# Minibinder variants against the Caulobacter vibrioides PhoU homolog

Target sequence: MTEHTVKSYGEELAHLTAEVTRMGGIAESQVADCIAAIARRDGPLAQAVVAGDERLDTLQSEIERKAFRLIALRQPMAVDLRHAVAALKISMSLERCGDMAKNIGKRALILTEADPMSALTRSIERMGKLVQGRLKDVLDAYTTSDLQRAIGVWSRDEEVDEHYNAIFRELLTYMMGDPRTINACTHLLFVAKNLERIGDHATNIAEIIHFELTGEELTSQRPKLDVLSQ

Starting binder sequence: STEEEIIRTILKPVAETLAEVDDDLDEEEADREEAKLRRRVAKFGYSPELIEEPLADLRAARAARRAQ

Backbone model:
């Protein structure tokens, strides 16, 4: 009962995983590029990020259709059902990461016309690289079925919040010191908040992987120390 | 104080910006994000009351849109 009895069924499951993995690579690239567009004030790159999000929408729809079709026609059980559901849920989170990258790209276009705020931009770039790395780690965990890597991403979700809090404090300091900076600071705040949301999706994907592999949910408390010591 | 007046002026566009990111959240999710903002304002030494008027305005605007 744990092995696939039809070759085409096993190929469908593997193909679904491969499509989610490919979608993940595109989402990672969109996140990397939106961060680079902010850091470099690169208008053409920002435009490419905004345009590129449509591909993620298309891939999510295709994965959703295939996952539902597989569930309806094959009636998978246990591990195979969790696998199909994981593919569906992960693709939804990846599409949302794409939306957040697009939102950042749109603000990058606006920020190229504003006076640079180099210190805040560097802080946002550091947060962005952390978030990008977390997304990469969780997608690698999915591709290789690496439970411990997924738990590692889930357990360290506070790092993103710490960076966001530091940026929020910096933004207030700038706006208090010079009201002329309020407009640029609110665009940078918008960027930082979208990065925080991408970080939240990386954590959600880690939770989905955990359920896929174990059949059990991680707790909302995320008892990081206890989980890691097991 | 002058500092408090400046912060009050700043927190309105801050709240509006965050609500723009969170426009698609359900009510429970929006409540959690508002709670996070209150905690951050308090963490930096300002009264959370300073954010309440902007948040009330945003909630009222959302309610008016849904009634249409």
């Amino acid at each position: 009962m744990t092995e696939h009895t039809v070759k085409s069924y096993g190929e469908e499951l593997a193909h679904l995983t491969a499509e989610v993995t490919r979608m993940g690579g595109i989402a990672e690239s969109q996140v990397a590029d939106c961060i680079a567009a902010i850091a470099r004030r690169d208008g053409p790159l920002a435009q490419a990020v905004v345009a590129g999000d449509e591909r993620l929408d298309t891939l999510q729809s295709e994965i959703e259709r295939k996952a539902f079709r597989l569930i309806a026609l094959r009636q998978p059980m246990a591990v195979d059902l969790r696998h199909a559901v994981a593919a569906l849920k992960i693709s939804m989170s990846l599409e949302r990461c794409g939306d957040m990258a697009k939102n950042i790209g749109k603000r990058a276009l606006i920020l190229t016309e504003a006076d640079p705020m180099s210190a805040l931009t560097r802080s946002i770039e550091r947060m962005g690289k952390l978030v990008q790395g977390r997304l990469k780690d969780v997608l690698d965990a999915y591709t290789t079925s690496d439970l411990q890597r997924a738990i590692g991403v889930w357990s360290r979700d506070e790092e993103v919040d710490e960076h966001y809090n530091a940026i929020f404090r910096e933004l207030l300091t700038y706006m208090m010191g010079d009201p002329r900076t309020i407009n640029a600071c609110t665009h940078l705040l918008f960027v930082a908040k979208n990065l925080e949301r991408i970080g939240d999706h990386a954590t959600n994907i880690a939770e989905i992987i955990h359920f896929e592999l174990t059949g059990e949910e991680l707790t909302s408390q995320r008892p990081k120390l206890d989980v890691l010591s097991q | 104080s002058t500092e408090e007046e400046i912060i009050r002026t700043i927190l309105k566009p801050v709240a509006e910006t965050l609500a723009e990111v969170d426009d698609d959240l359900d009510e429970e999710e929006a409540d959690r994000e508002e709670a996070k903002l209150r905690r951050r304002v308090a963490k930096f030494g300002y009264s959370p009351e300073l954010i309440e008027e902007p948040l009330a305005d945003l909630r009222a605007a959302r309610a008016a849109r849904r009634a249409q």

The target is a homolog of PhoU, an accessory protein of phosphate-specific transport. The site lies on its helices, where nonpolar Phe168, Met175, Met176, Leu189 and Phe190 sit alongside charged Arg107, Lys193 and Arg197. The 68-residue binder meets this surface with its first two helices and nearby loops. Every residue numbered above 68 here belongs to the target. All structures and binding outcomes are computed, not measured.

1. K43H replaces binder Lys43, a second-helix residue that only grazes target Asn165. In our computational screen, the mutation is predicted to weaken binding, and the starting design stays. His43 lies against Ser229 and Gln230 at the end of the target chain, hydrogen bonding to the Gln230 backbone. This probably fails to offset losses elsewhere: binder Glu3 and Ile6 leave Met176, and Asp22 trades its salt bridge with Arg197 for one with Lys193.

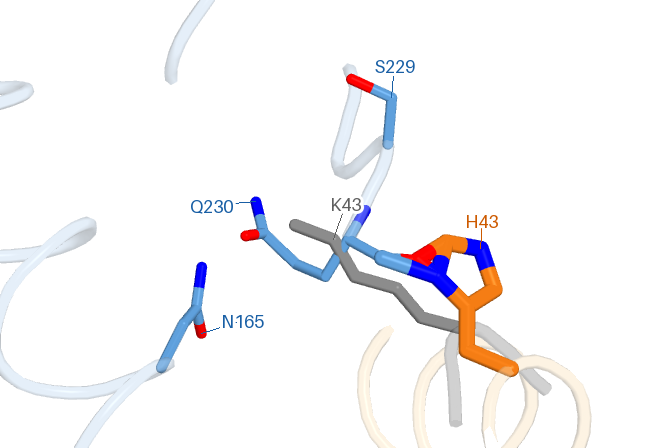
K43H, with the old side chain in gray, the new one in orange, and target Asn165, Ser229 and Gln230 in blue. Throughout, dashed lines are the polar contacts of just the one model drawn; the text follows the consensus of the predictions, so the two can differ.

2. I10M and T17F alter the first helix, where Ile10 contacts target Met175 and Met176, and Thr17 contacts Leu189 and Phe190. When both are introduced into the starting design, predicted binding declines sharply, and neither is kept. Met10 adds Ile182, while Phe17 lies against Thr186 and His187 instead of the old partners. Binder Ile7, Val14 and Leu18 all lose nonpolar contacts, suggesting that added bulk unseats the helix, though neither mutation can be blamed separately.

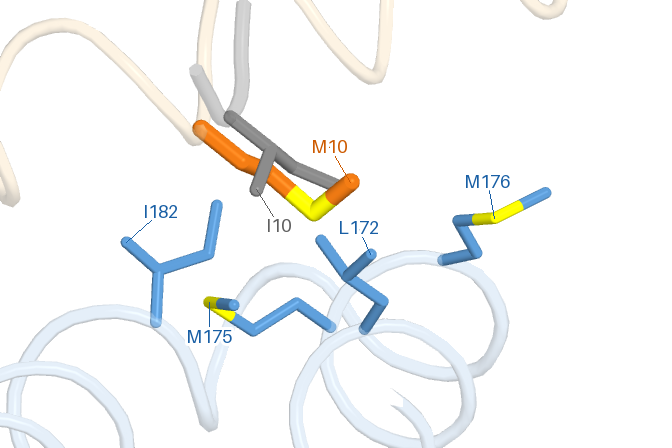
I10M with target Leu172, Met175, Met176 and Ile182.

3. V14I changes a first-helix valine that touches target Phe168 and Leu189, and V41Y changes a second-helix valine with no stable target contact. Carrying both, the binder is predicted to bind better than the start, and it becomes the best design so far. Ile14 keeps the old partners and adds Leu172 and Met175, while Tyr41 meets Phe168. The pair appears to cover the nonpolar patch more fully, but their shares of the gain are unknown.

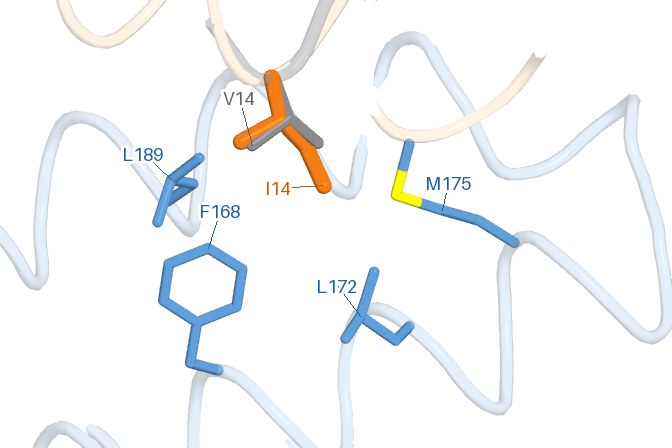
V14I with target Phe168, Leu172, Met175 and Leu189.

4. Consider V21Y, at the end of the first helix, where Val21 rests on target Phe190 and Lys193 and makes a backbone hydrogen bond to Arg197. Relative to the best design so far, computed affinity is greatly lowered, so valine stays. The variant cannot be placed reliably on the target. One plausible reading is that an aromatic ring is too large for this spot.

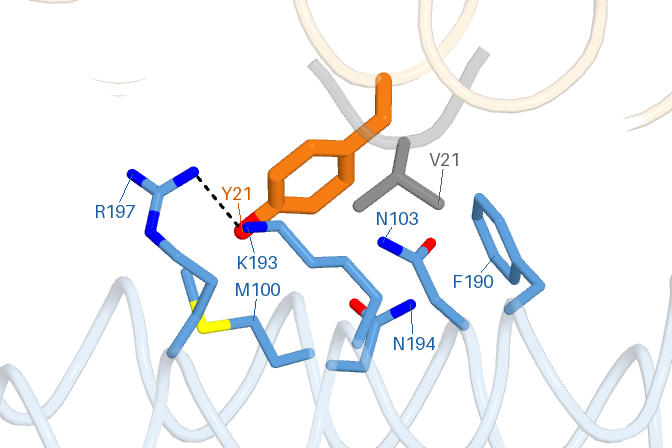
V21Y among target residues including Phe190, Lys193, Asn194 and Arg197.

5. Y46F removes the hydroxyl from binder Tyr46, a loop residue touching target Leu172. In this variant, the modelled association is stronger than in the best design so far, and the mutation is carried forward. Phe46 contacts both Leu172 and Met176. A purely nonpolar ring likely suits these side chains, which offer a hydroxyl little in exchange for the water it gives up.

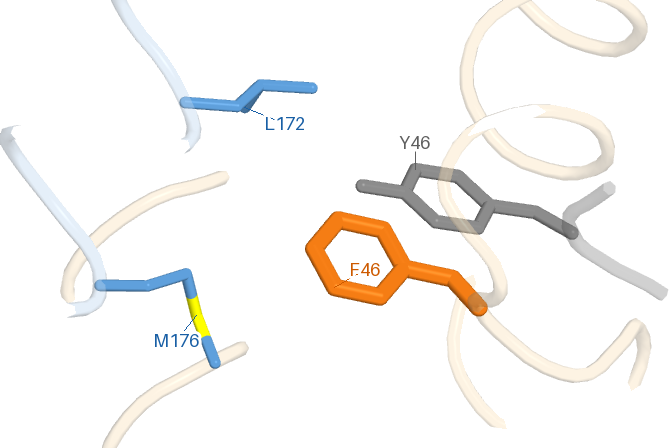
Y46F with target Leu172 and Met176.

6. V21W and F44W replace binder Val21, still beside target Phe190 and Lys193, and second-helix Phe44, which spans Arg169, Leu172, Thr173 and Met176. Given both, the variant is expected to fall far short of the best design so far, and it is set aside. No dependable bound arrangement emerges. Crowding at position 21 would agree with the tyrosine result, although Trp44 may also contribute.

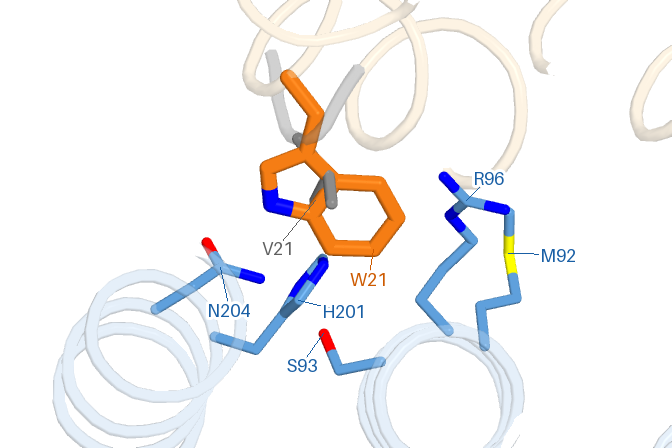
V21W, with the old binder overlaid on the new pose, and target Met92, Ser93, Arg96, His201 and Asn204.

7. I7L reshapes first-helix Ile7, which only brushes target Met176. The screen predicts slightly stronger binding, and the mutation is kept. Leu7 now rests against Met176, as does binder Glu3, and Lys36 gains a salt bridge to target Asp200, while Phe46 loses Leu172. The small gain could come from the closer fit or from the shifts elsewhere.

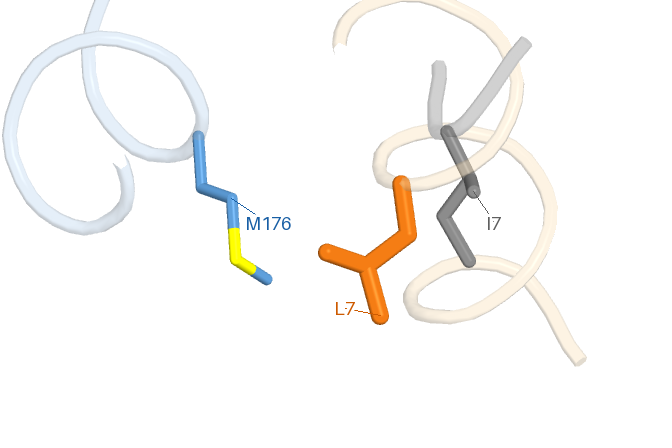
I7L with target Met176.

8. I10A trims binder Ile10, which now touches target Leu172, Met175, Met176 and Ile182. When it is introduced into the best design so far, predicted binding holds about steady, and isoleucine is retained. Ala10 reaches only Met175, but binder Leu7 picks up Leu172, which may partly compensate. Position 10 seems to contribute less than its contacts imply.

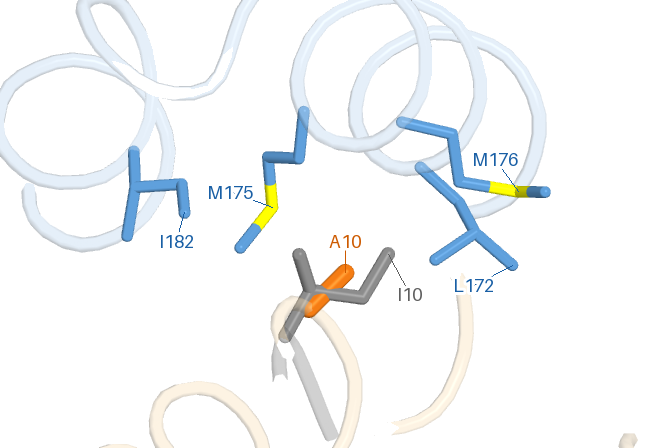
I10A with target Leu172, Met175, Met176 and Ile182.

9. L37Y replaces second-helix Leu37, which sits against target Phe168. Carrying it, the binder is predicted to bind worse than the best design so far, so leucine stays. Tyr37 contacts Lys193 instead of Phe168, and binder Leu7 and Leu18 lose Met176 and Leu189, respectively. The larger, more polar side chain probably cannot take leucine's place against the target's ring.

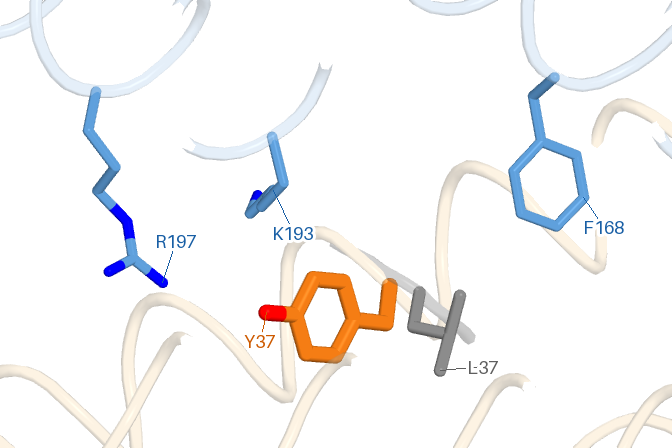
L37Y with target Phe168, Lys193 and Arg197.

10. Consider L7V with D24W. Binder Leu7 touches target Met176, and loop residue Asp24 forms a salt bridge with Arg96. Relative to the best design so far, predicted affinity is slightly raised, and both mutations are carried forward. Neither new residue keeps a stable hold on the target, so their own contacts do not explain the result. The effect may be indirect, since binder Tyr41 gains Leu172 and Phe44 gains Thr173.

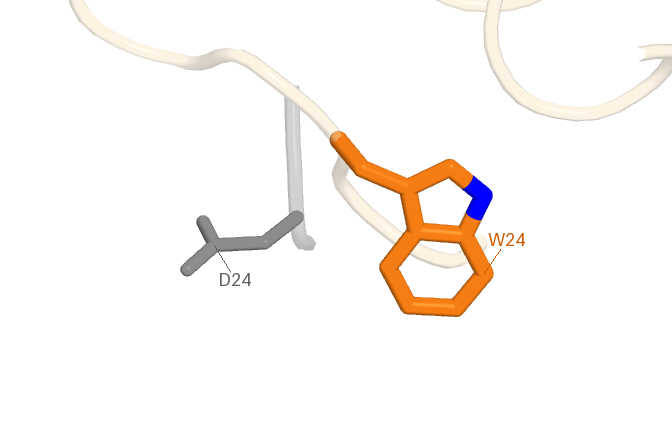
D24W, with the old binder overlaid on the new pose and no target residue near enough to draw.

11. I14Y puts a ring in place of binder Ile14, which lies among target Phe168, Met175 and Leu189. In this variant, computed binding is far weaker than in the best design so far, and isoleucine stays. The bound position is too uncertain for contacts to be read. Tyrosine likely overfills this nonpolar space or buries its hydroxyl without a partner.

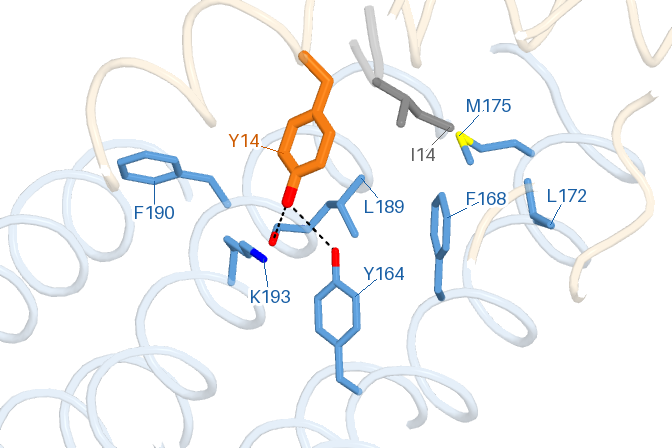
I14Y among target residues including Phe168, Leu172, Met175 and Leu189.

12. I10V shortens binder Ile10, currently against target Met175, Met176 and Ile182. Given this mutation, the variant is expected to roughly equal the best design so far in binding, and it is not adopted. Val10 keeps both methionines and loses Ile182. As with alanine, that contact appears dispensable.

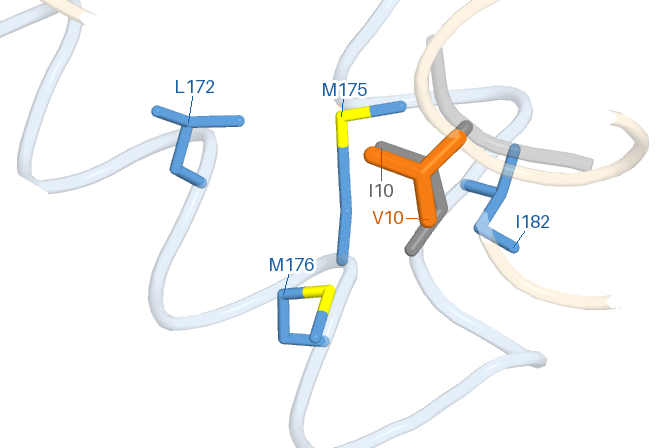
I10V with target Leu172, Met175, Met176 and Ile182.

13. R40I replaces second-helix Arg40, which lies along target Tyr164 and Phe168, hydrogen bonds to Asn165, and sits near the like charge of Lys193. In the screen, binding is predicted to be essentially unchanged, so arginine stays. Ile40 touches Asn165 and Phe168. Relief of charge repulsion may balance the loss of the hydrogen bond and the Tyr164 contact.

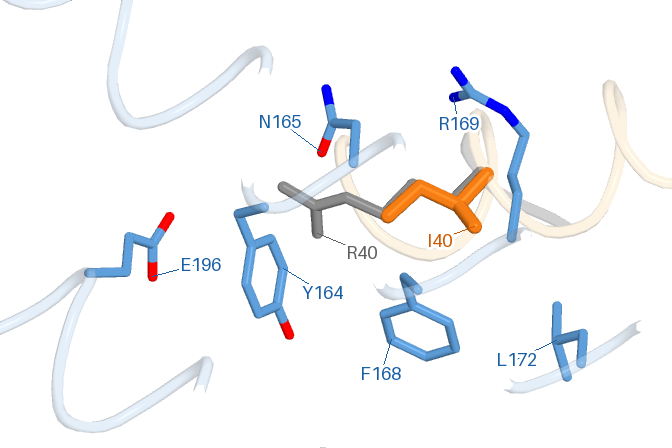
R40I among target residues including Tyr164, Asn165 and Phe168.

14. I14L and F44V alter binder Ile14, against target Phe168, Met175 and Leu189, and binder Phe44, against Leu172, Thr173 and Met176. When both enter the best design so far, modelled binding declines steeply, and neither is kept. Leu14 loses Phe168, and Val44 reaches only Leu172. Thinner nonpolar packing from both helices is the likely cause, though the two effects cannot be separated.

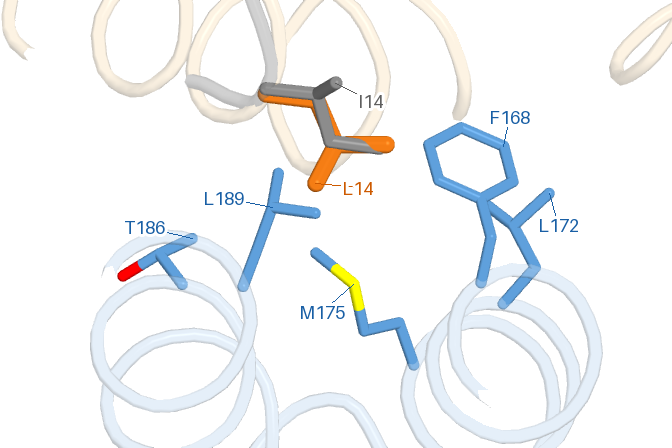
I14L with target Phe168, Leu172, Met175, Thr186 and Leu189.

The best design overall is variant 10, which differs from the start by I7V, V14I, D24W, V41Y and Y46F. It is predicted to bind far better than the start, with a confidently modelled interface.

Final binder sequence: STEEEIVRTILKPIAETLAEVDDWLDEEEADREEAKLRRRYAKFGFSPELIEEPLADLRAARAARRAQ

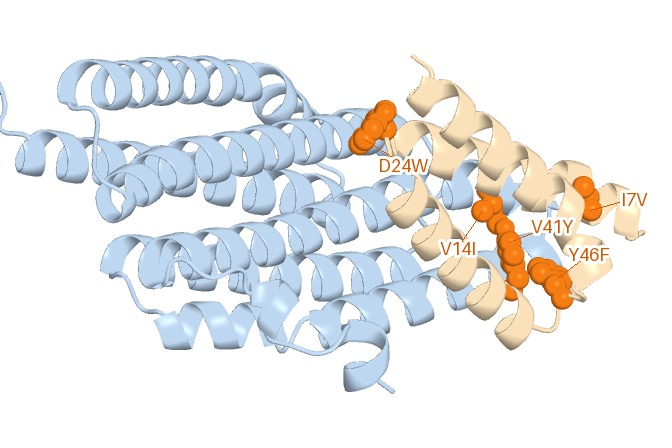
The final complex, with the target in pale blue, the binder in pale orange, and side chains that differ from the start as orange spheres.

The predictions favor close nonpolar coverage of target Phe168, Leu172, Met175, Met176 and Leu189. On the binder, that means isoleucine at 14, leucine at 37 and phenylalanine at 46, with rings at 41 and 44, though those two are changed only alongside other mutations. Compact Thr17 and Val21 cover target Phe190, while acidic Glu20, Asp22 and Glu33 pair with the surrounding positive charges but are never varied. Binder positions 7, 10 and 40 are more forgiving and accept smaller aliphatic side chains. The predictions argue against tyrosine at 14, 21 or 37 and histidine at 43. With less certainty about which mutation is responsible, they also disfavor enlarging positions 10 and 17 together, tryptophans at 21 and 44, and Leu14 combined with Val44.